Variants of a minibinder against an Ig-like domain-containing protein from Cypriniformes

The binder covered a surface made mostly of strands on its target, an Ig-like domain-containing protein from Cypriniformes. One strand, near the start of the target chain, was rich in hydrophobic residues, and the neighbouring surface mixed aliphatic, aromatic and charged side chains. All structures described here were computed rather than measured, and every effect on binding is a prediction drawn from them.

Target sequence: MVSRHFITITVLYFLLSSGTEATSLVYVSVDVVPVAGHPEVILATCKTSRMKPAAEVSWNLGDLSDSVKVSTNTVKHLDGTFTATSNLIATPTIQMNQQLVQCVIRHAAMKEKLEVDHKIIVHYPPQLVFVTPFKNHANAEVYQCEADANPAATHFSWHSTHQTIPNDVIKTEGNKLYFLKLTSELNGLYTCEASNEYGTGIGSLYWKKGEKTEDYHSEL

Starting binder, 64 residues: MSYLMIEFQVKVWEDTKEAELIIELKTGVFIKFFPYKDEEDLEDKLIKYAEKAIEEDKKEEENQ

Here is the predicted structure of the unmutated complex.
């Protein structure tokens, strides 16, 4: 199965009118989407290419400022233009996911700074898996398994301490668990395993006829 | 000195090394999907296709 992920980059194109045309690019990119708990990686790269003189590149890091290193490099090319590259480097954490940063570009040809927005994406296995009531019917109870994961969990499996339960009594369908007959013979522990490509998390429900259900948290 | 600054969006699929360039211009929208080898090739192609789109937009504007 091929997974397709993309990033959107903002490109700034310069065309100078003074008889020598120069085209410059500014963009933020990600080489490999970071995975929480992996060793230090580049979270994002801001690049300004084919500028003359070199651009000044910096970042607005917000809440990430204390957890991220910045490494900036400038290269002069044979045609006299410059490429400035600035990398955000960190040990990726779940808390970095969805955080907004800005690459800030200043250049002599520009009256105002350019701010390029970028949202940090971090992948992580299911962290919190829990089973909650979904909808109740006259003589049935439905529970759902929910997981905090990125990418979202796509595989769910249910397990029970009972040996064999007929499908007309307990039914599973994706992240849903159906109690179709409400008898005390079904009292017991029911577990949900939720998975994405980075791992599996487990949540539990202790079901007892006529009592409120209690959630169990899983740890990854 | 004067300059033309165009801001546009590019979708990049790093796993398959493919890109989709979308530029909104005066006479319409230019869209190009293309493969690339590496970052230098991506930049060269972005510039090439952006220049082509701008040139075509100018020709179409003059005919209107």
């Amino acid at each position: 199965m091929v997974s397709r992920h993309f990033i959107t980059i903002t490109v700034l194109y310069f065309l100078l009118s003074s008889g020598t045309e120069a085209t410059s690019l500014v963009y933020v990119s990600v080489d490999v989407v970071p995975v929480a708990g992996h060793p230090e990686v580049i979270l994002a790269t801001c690049k300004t290419s084919r500028m003359k003189p070199a651009a000044e590149v910096s970042w607005n890091l917000g809440d990430l400022s204390d957890s991220v290193k910045v490494s900036t490099n400038t290269v002069k090319h044979l045609d006299g233009t410059f490429t400035a590259t600035s990398n955000l480097i960190a040990t990726p954490t779940i808390q970095m996911n969805q955080q907004l940063v800005q690459c800030v570009i200043r250049h002599a040809a520009m009256k105002e700074k350019l701010e390029v927005d970028h949202k940090i994406i971090v992948h992580y296995p299911p962290q919190l898996v829990f089973v909650t009531p979904f909808k109740n019917h006259a003589n049935a109870e439905v529970y759902q398994c929910e997981a905090d994961a990125n990418p979202a969990a796509t595989h769910f499996s249910w397990h029970s301490t009972h040996q064999t339960i007929p499908n007309d009594v307990i039914k599973t369908e994706g992240n849903k668990l159906y109690f179709l007959k409400l008898t005390s013979e079904l009292n017991g522990l029911y577990t949900c395993e939720a998975s994405n490509e980075y791992g599996t998390g487990i949540g539990s429900l202790y079901w007892k006829k006529g009592e409120k259900t209690e959630d169990y948290h899983s740890e990854l | 000195m004067s300059y033309l600054m165009i801001e546009f969006q590019v979708k990049v699929w790093e796993d398959t090394k493919e890109a989709e360039l979308i530029i909104e211009l005066k006479t319409g929208v230019f869209i190009k999907f293309f493969p690339y080898k590496d970052e230098e090739d991506l930049e060269d192609k972005l510039i090439k296709y952006a220049e082509k789109a701008i040139e075509e937009d100018k020709k179409e504007e003059e005919n209107q």

In the starting model, the binder's first strand and its flanking loops lay along the target from R4 to L16, while its first helix faced target Y13, T23, L25, Y27, K47, S49 and R50. Each round made replacements in the best binder so far, called the reference, and was judged against it.

Consider K11L. Relative to the starting reference, its predicted affinity was neither raised nor lowered. Binder K11, in the first strand, had rested against target F6, and leucine kept that contact while also reaching target H5. Binder E7 shifted from target T10 to T8, and binder E14 gained a backbone hydrogen bond with target S3. The hydrocarbon part of lysine apparently served as well as leucine beside the aromatic ring. The replacement was not kept.

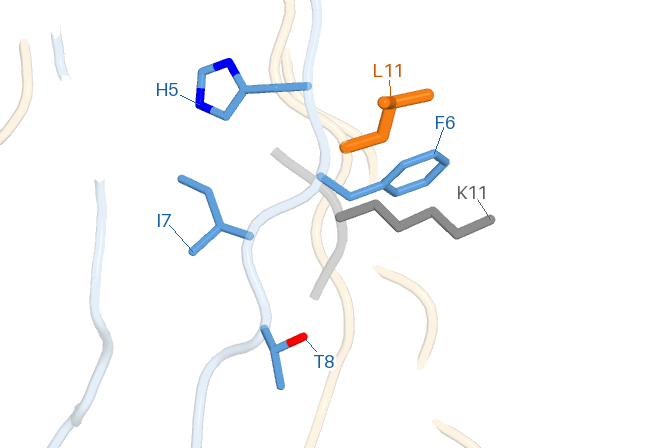
K11L is shown with the old side chain in gray, the new one in orange and target H5, F6, I7 and T8 in blue. Dashes in these pictures mark polar contacts in a single prediction; a bond that most other predictions lack is treated as absent in the text.

The binder with E43K was predicted to underperform the reference by a wide margin. From the first helix, binder E43 had lain against target L25, hydrogen bonded to target Y27 and S49, and formed a salt bridge with target K47. With lysine there, the binder could not be placed reliably, so no new contacts could be read. A long, positive side chain beside target K47 was a plausible cause. The reference kept E43.

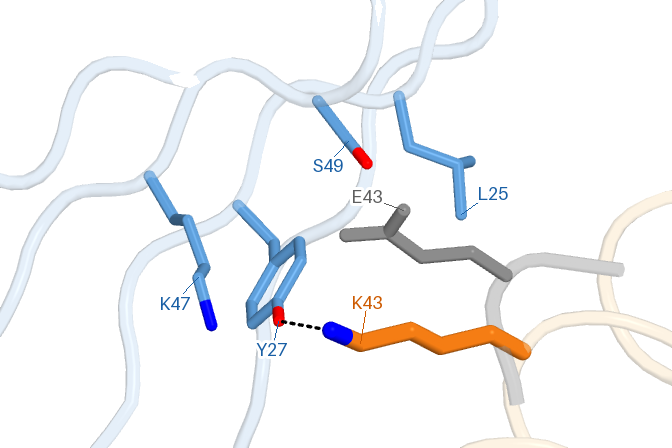
E43K is shown with target L25, Y27, K47 and S49.

Together, E14P and L42F improved predicted binding. Binder E14, in the loop after the first strand, had held its negative charge close to target D31, whereas the neutral proline only grazed target V30 and D31. In the helix, binder L42 had made no lasting contact, but phenylalanine reached target Y27. Along the strand, binder M5, E7 and F8 gained contacts with target F14, L12 and Y13, respectively, while binder E51 lost its hydrogen bond to target T23. Relief of repulsion and new aromatic packing could both have helped, and this round did not separate them. Both replacements entered the reference.

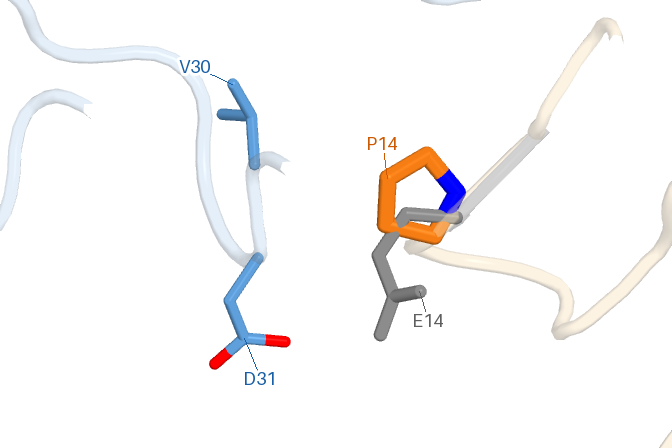
E14P is shown with target V30 and D31.

Modelled in complex with the target, the L4D variant was seemingly a stronger binder. Binder L4, in the loop before the first strand, had both touched target L15 and shared a backbone hydrogen bond with it. Aspartate retained only the hydrogen bond. Elsewhere, binder I6 settled against target Y13, and binder I47 lost contact with target R50. These shifts did not clearly explain the gain, though they suggested that a hydrophobic side chain was unnecessary here. D4 was carried forward.

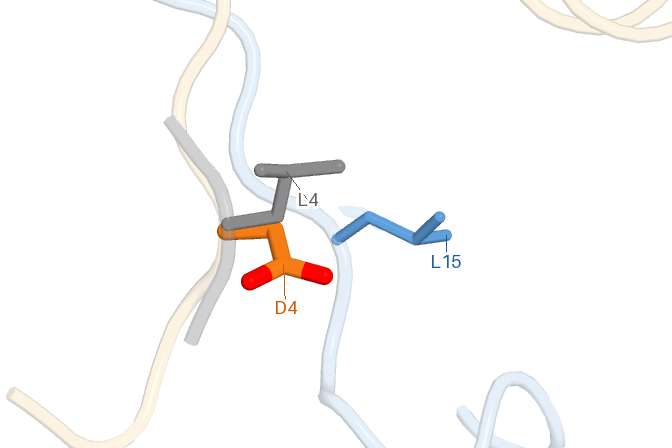
L4D is shown with target L15.

The next replacement was I6A, and relative to the reference its computed affinity was lowered. Like isoleucine, alanine at this first-strand position touched target Y13 and kept the backbone hydrogen bond to it. The contact that disappeared lay elsewhere, between binder Y3 and target A109. Alanine offers less surface and favors strands less than a β-branched residue does, so it may have supported the strand pairing less well. I6 stayed.

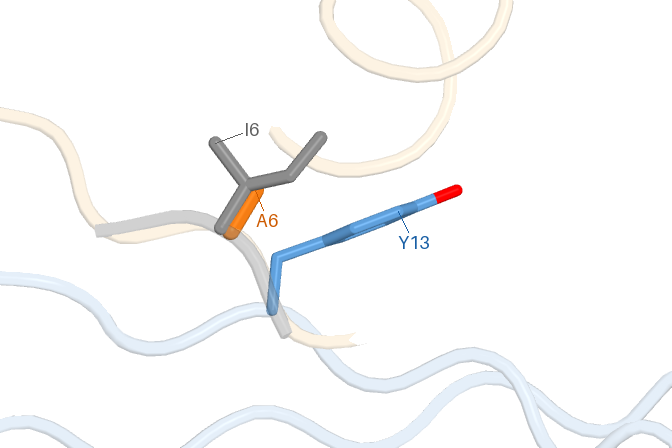
I6A is shown with target Y13.

The binder with P14D underperformed the reference in the prediction. Proline had only brushed target H5, V30 and D31, while aspartate put a negative charge back into this loop near target D31. New contacts from binder V10 to target V11 and from binder I47 to target R50 did not compensate. This single replacement supported the idea that an acid at binder position 14 was repelled, although the loss of proline's rigidity may also have mattered. P14 was retained.

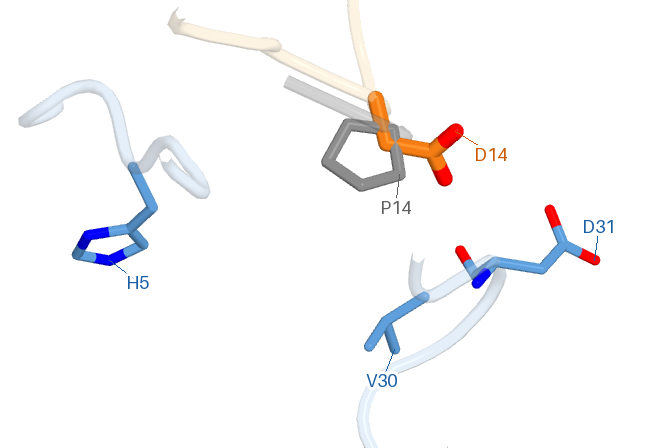
P14D is shown with target H5, V30 and D31.

E43N had no appreciable effect on predicted binding. The shorter, neutral asparagine still lay against target L25 and Y27 and hydrogen bonded to the latter, but it gave up the bond to target S49 and the salt bridge with target K47. Binder L46 gained contact with target L25, and binder E51 with target Y13, while binder E39 lost its hydrogen bond to target Y27 and binder Y3 left target A109. The salt bridge from this position thus appeared dispensable, perhaps because new helix packing made up for it. The reference was unchanged.

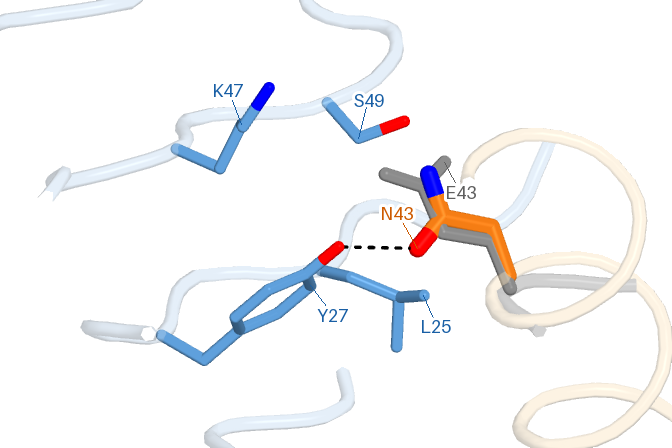
E43N is shown with target L25, Y27, K47 and S49.

The E43W variant, as modelled, appeared to be a far weaker binder. No dependable arrangement of the complex emerged to compare with glutamate's polar contacts to target Y27, K47 and S49. Since asparagine had been tolerated, loss of the negative charge alone was an unlikely explanation. More probably, the large indole ring did not fit where the helix met the target. The replacement was discarded.

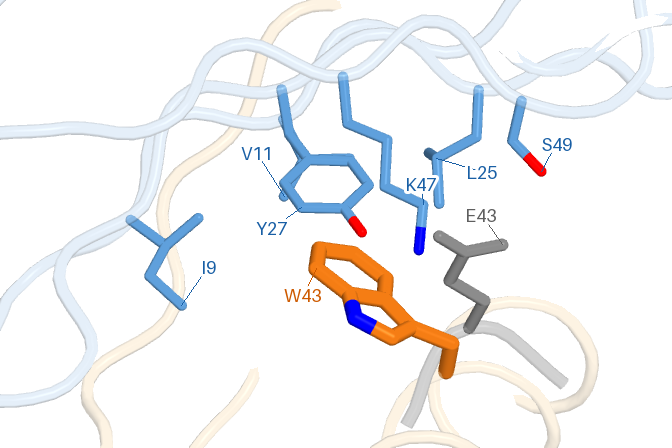
E43W is shown with target I9, V11, L25, Y27, K47 and S49.

Consider F8R with T16E. Against the reference, the expected affinity was lowered. In the first strand, binder F8 had covered target V11 and Y13. Arginine kept the backbone hydrogen bond to V11 and the contact with Y13, but no longer packed against V11. In the following loop, binder T16 had hydrogen bonded to target R4, whereas glutamate merely touched it despite their opposite charges. Among other shifts, binder V10 moved from target I9 to V11, and binder L46 gained packing against target Y13 as binder I6 lost it. Either the lost hydrophobic cover or the lost hydrogen bond could have been responsible, and neither replacement was kept.

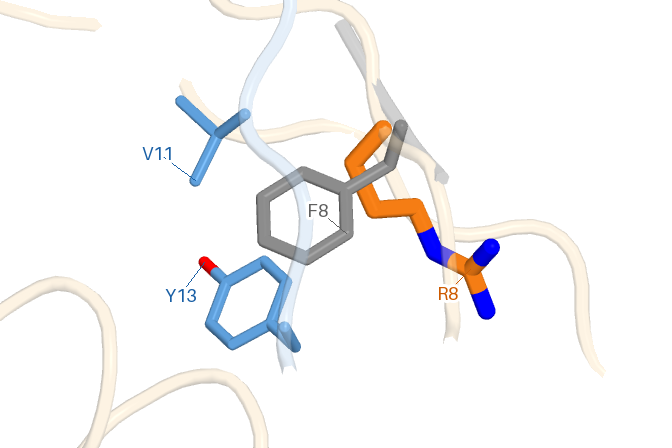
F8R is shown with target V11 and Y13.

The binder with K11H and V12W was predicted to fall short of the reference. Both positions lay in the first strand. Histidine kept lysine's contact with target F6 and added target T8. Tryptophan kept valine's backbone hydrogen bond to target I7 and its contact with target I9, and extended to target Y27 and S29. Further contacts appeared elsewhere, including a hydrogen bond from binder W13 to the backbone of target H5, so the contacts did not explain the decline. Crowding by the new tryptophan was possible but was not tested alone. The reference kept K11 and V12.

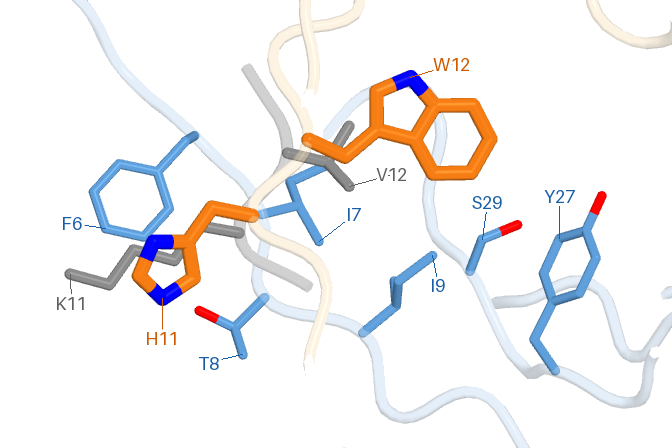
V12W and K11H are shown with target F6, I7, T8, I9, Y27 and S29.

D4E with I6T left computed binding about the same. Glutamate preserved the loop's negative charge and its backbone hydrogen bond to target L15. Threonine preserved both isoleucine's packing against target Y13 and the backbone bond to it. Threonine is β-branched like isoleucine, which may explain why this variant held up where the alanine variant had not. The pair was not adopted.

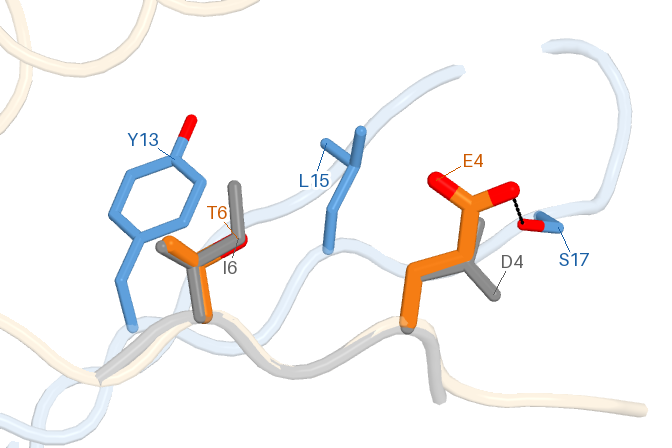
I6T and D4E are shown with target Y13, L15 and S17.

Modelled on the target, the variant with Y3F and D4E seemed no different as a binder. In the opening loop, binder Y3 had touched target F14, L16 and A109, and phenylalanine kept L16 and A109. Binder E4 again held the backbone bond to target L15, while binder I6 lost its packing against target Y13. Neither the tyrosine hydroxyl nor the exact length of the acid appeared important. The reference stood.

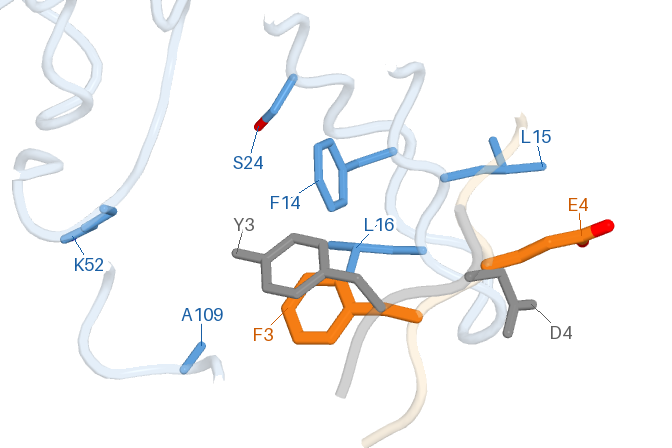
Y3F and D4E are shown with target F14, L15, L16, S24, K52 and A109.

With E39G and F42Y, predicted affinity fell below that of the reference. Binder E39 had hydrogen bonded to target Y27 and formed a salt bridge with target K47, but glycine scarcely reached Y27. Tyrosine at binder position 42 kept phenylalanine's contact with target Y27 and added target I9, while binder Y3 lost target A109. The missing polar contacts and glycine's tendency to loosen a helix offered a reasonable explanation, though a cost from the tyrosine could not be excluded. Both replacements were dropped.

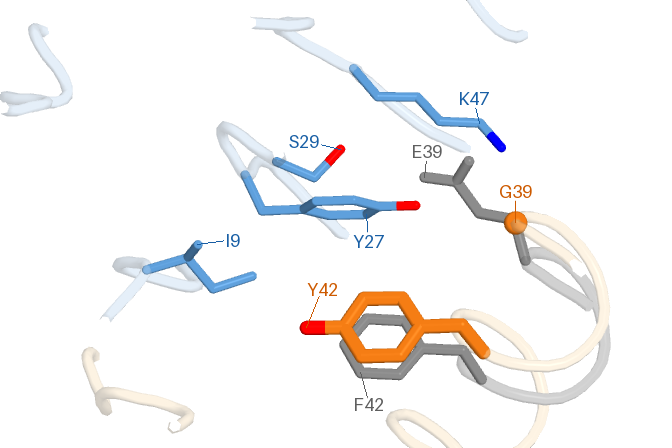
E39G and F42Y are shown with target I9, Y27, S29 and K47.

The binder with I6V matched the reference in predicted binding. Valine maintained the backbone hydrogen bond and the packing with target Y13. Taken with the alanine and threonine variants, this suggested that β-branching mattered more at this strand position than isoleucine's full length. I6 remained in the reference.

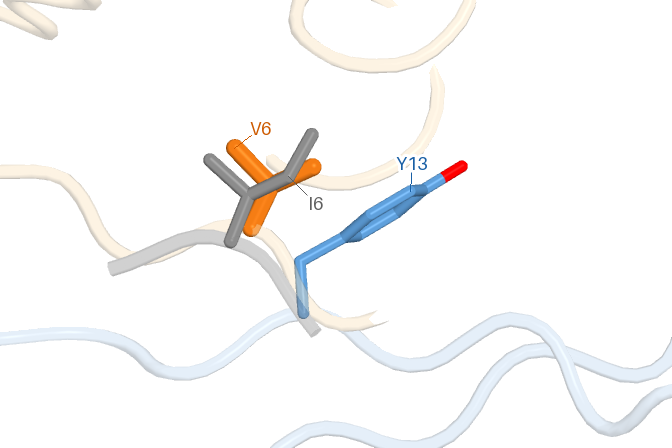
I6V is shown with target Y13.

L21I improved predicted binding. This position lay in the binder's second strand, where neither leucine nor isoleucine made sustained contact with the target. In the helix, binder L46 gained contact with target L25, and binder I47 with target R50. Meanwhile, binder Y3 lost target L16 and A109, and binder W13 lost target R4. The effect was presumably indirect, perhaps through a steadier strand or altered internal packing that adjusted the helix. I21 was kept.

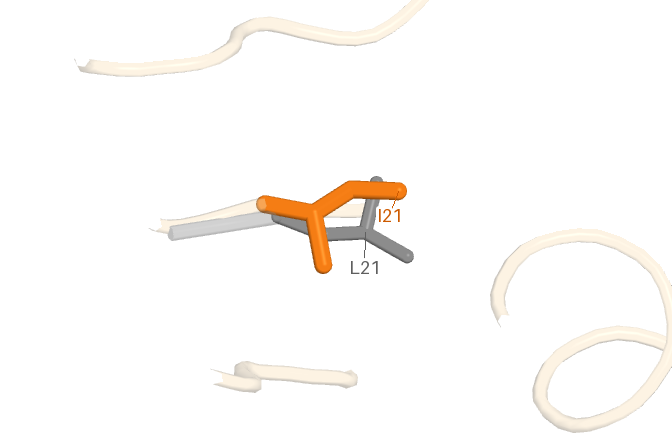
L21I is shown with no target residue close enough to be drawn.

The best design of the series carried L4D, E14P, L21I and L42F. It was predicted to bind far better than the start, and its interface was modelled with confidence.

Final sequence: MSYDMIEFQVKVWPDTKEAEIIIELKTGVFIKFFPYKDEEDFEDKLIKYAEKAIEEDKKEEENQ

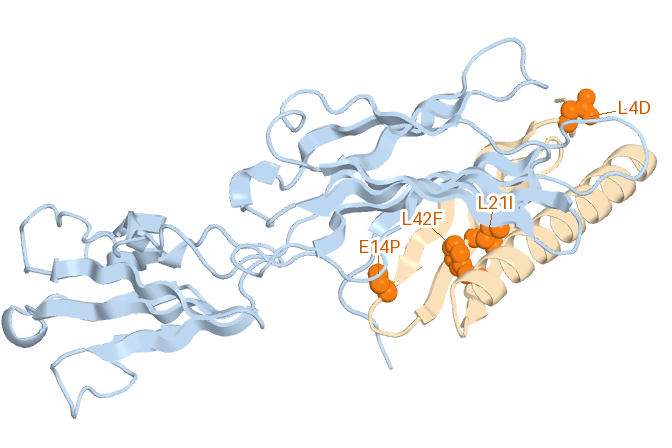
The whole final complex is shown with the target in pale blue, the binder in pale orange and the side chains that differ from the start as orange spheres.

Overall, the predictions favored a binder that paired a strand with the target and laid a helix beside it. Binder positions 4, 6, 8, 10 and 12 made backbone hydrogen bonds to target L15, Y13, V11, I9 and I7, respectively. Along this stretch, the preferred side chains were an acid rather than leucine at 4 and a β-branched residue rather than alanine at 6. Binder F8, V10 and V12 supplied hydrophobic cover for target V11 and I9. Arginine at 8 and tryptophan at 12 were disfavored, though each was tested only in a pair. At binder position 14, near target D31, proline was favored over an acid.

In the helix, the favored design placed binder E39 against target Y27 and K47, an aromatic ring at 42 over target I9 and Y27, and nonpolar L46, I47, A50 and I54 across target V11, Y13 and L25. Binder position 43 was the most sensitive one tested: the predictions accepted glutamate or asparagine and strongly disfavored positively charged lysine and bulky tryptophan. Behind the interface, they preferred isoleucine to leucine at binder position 21.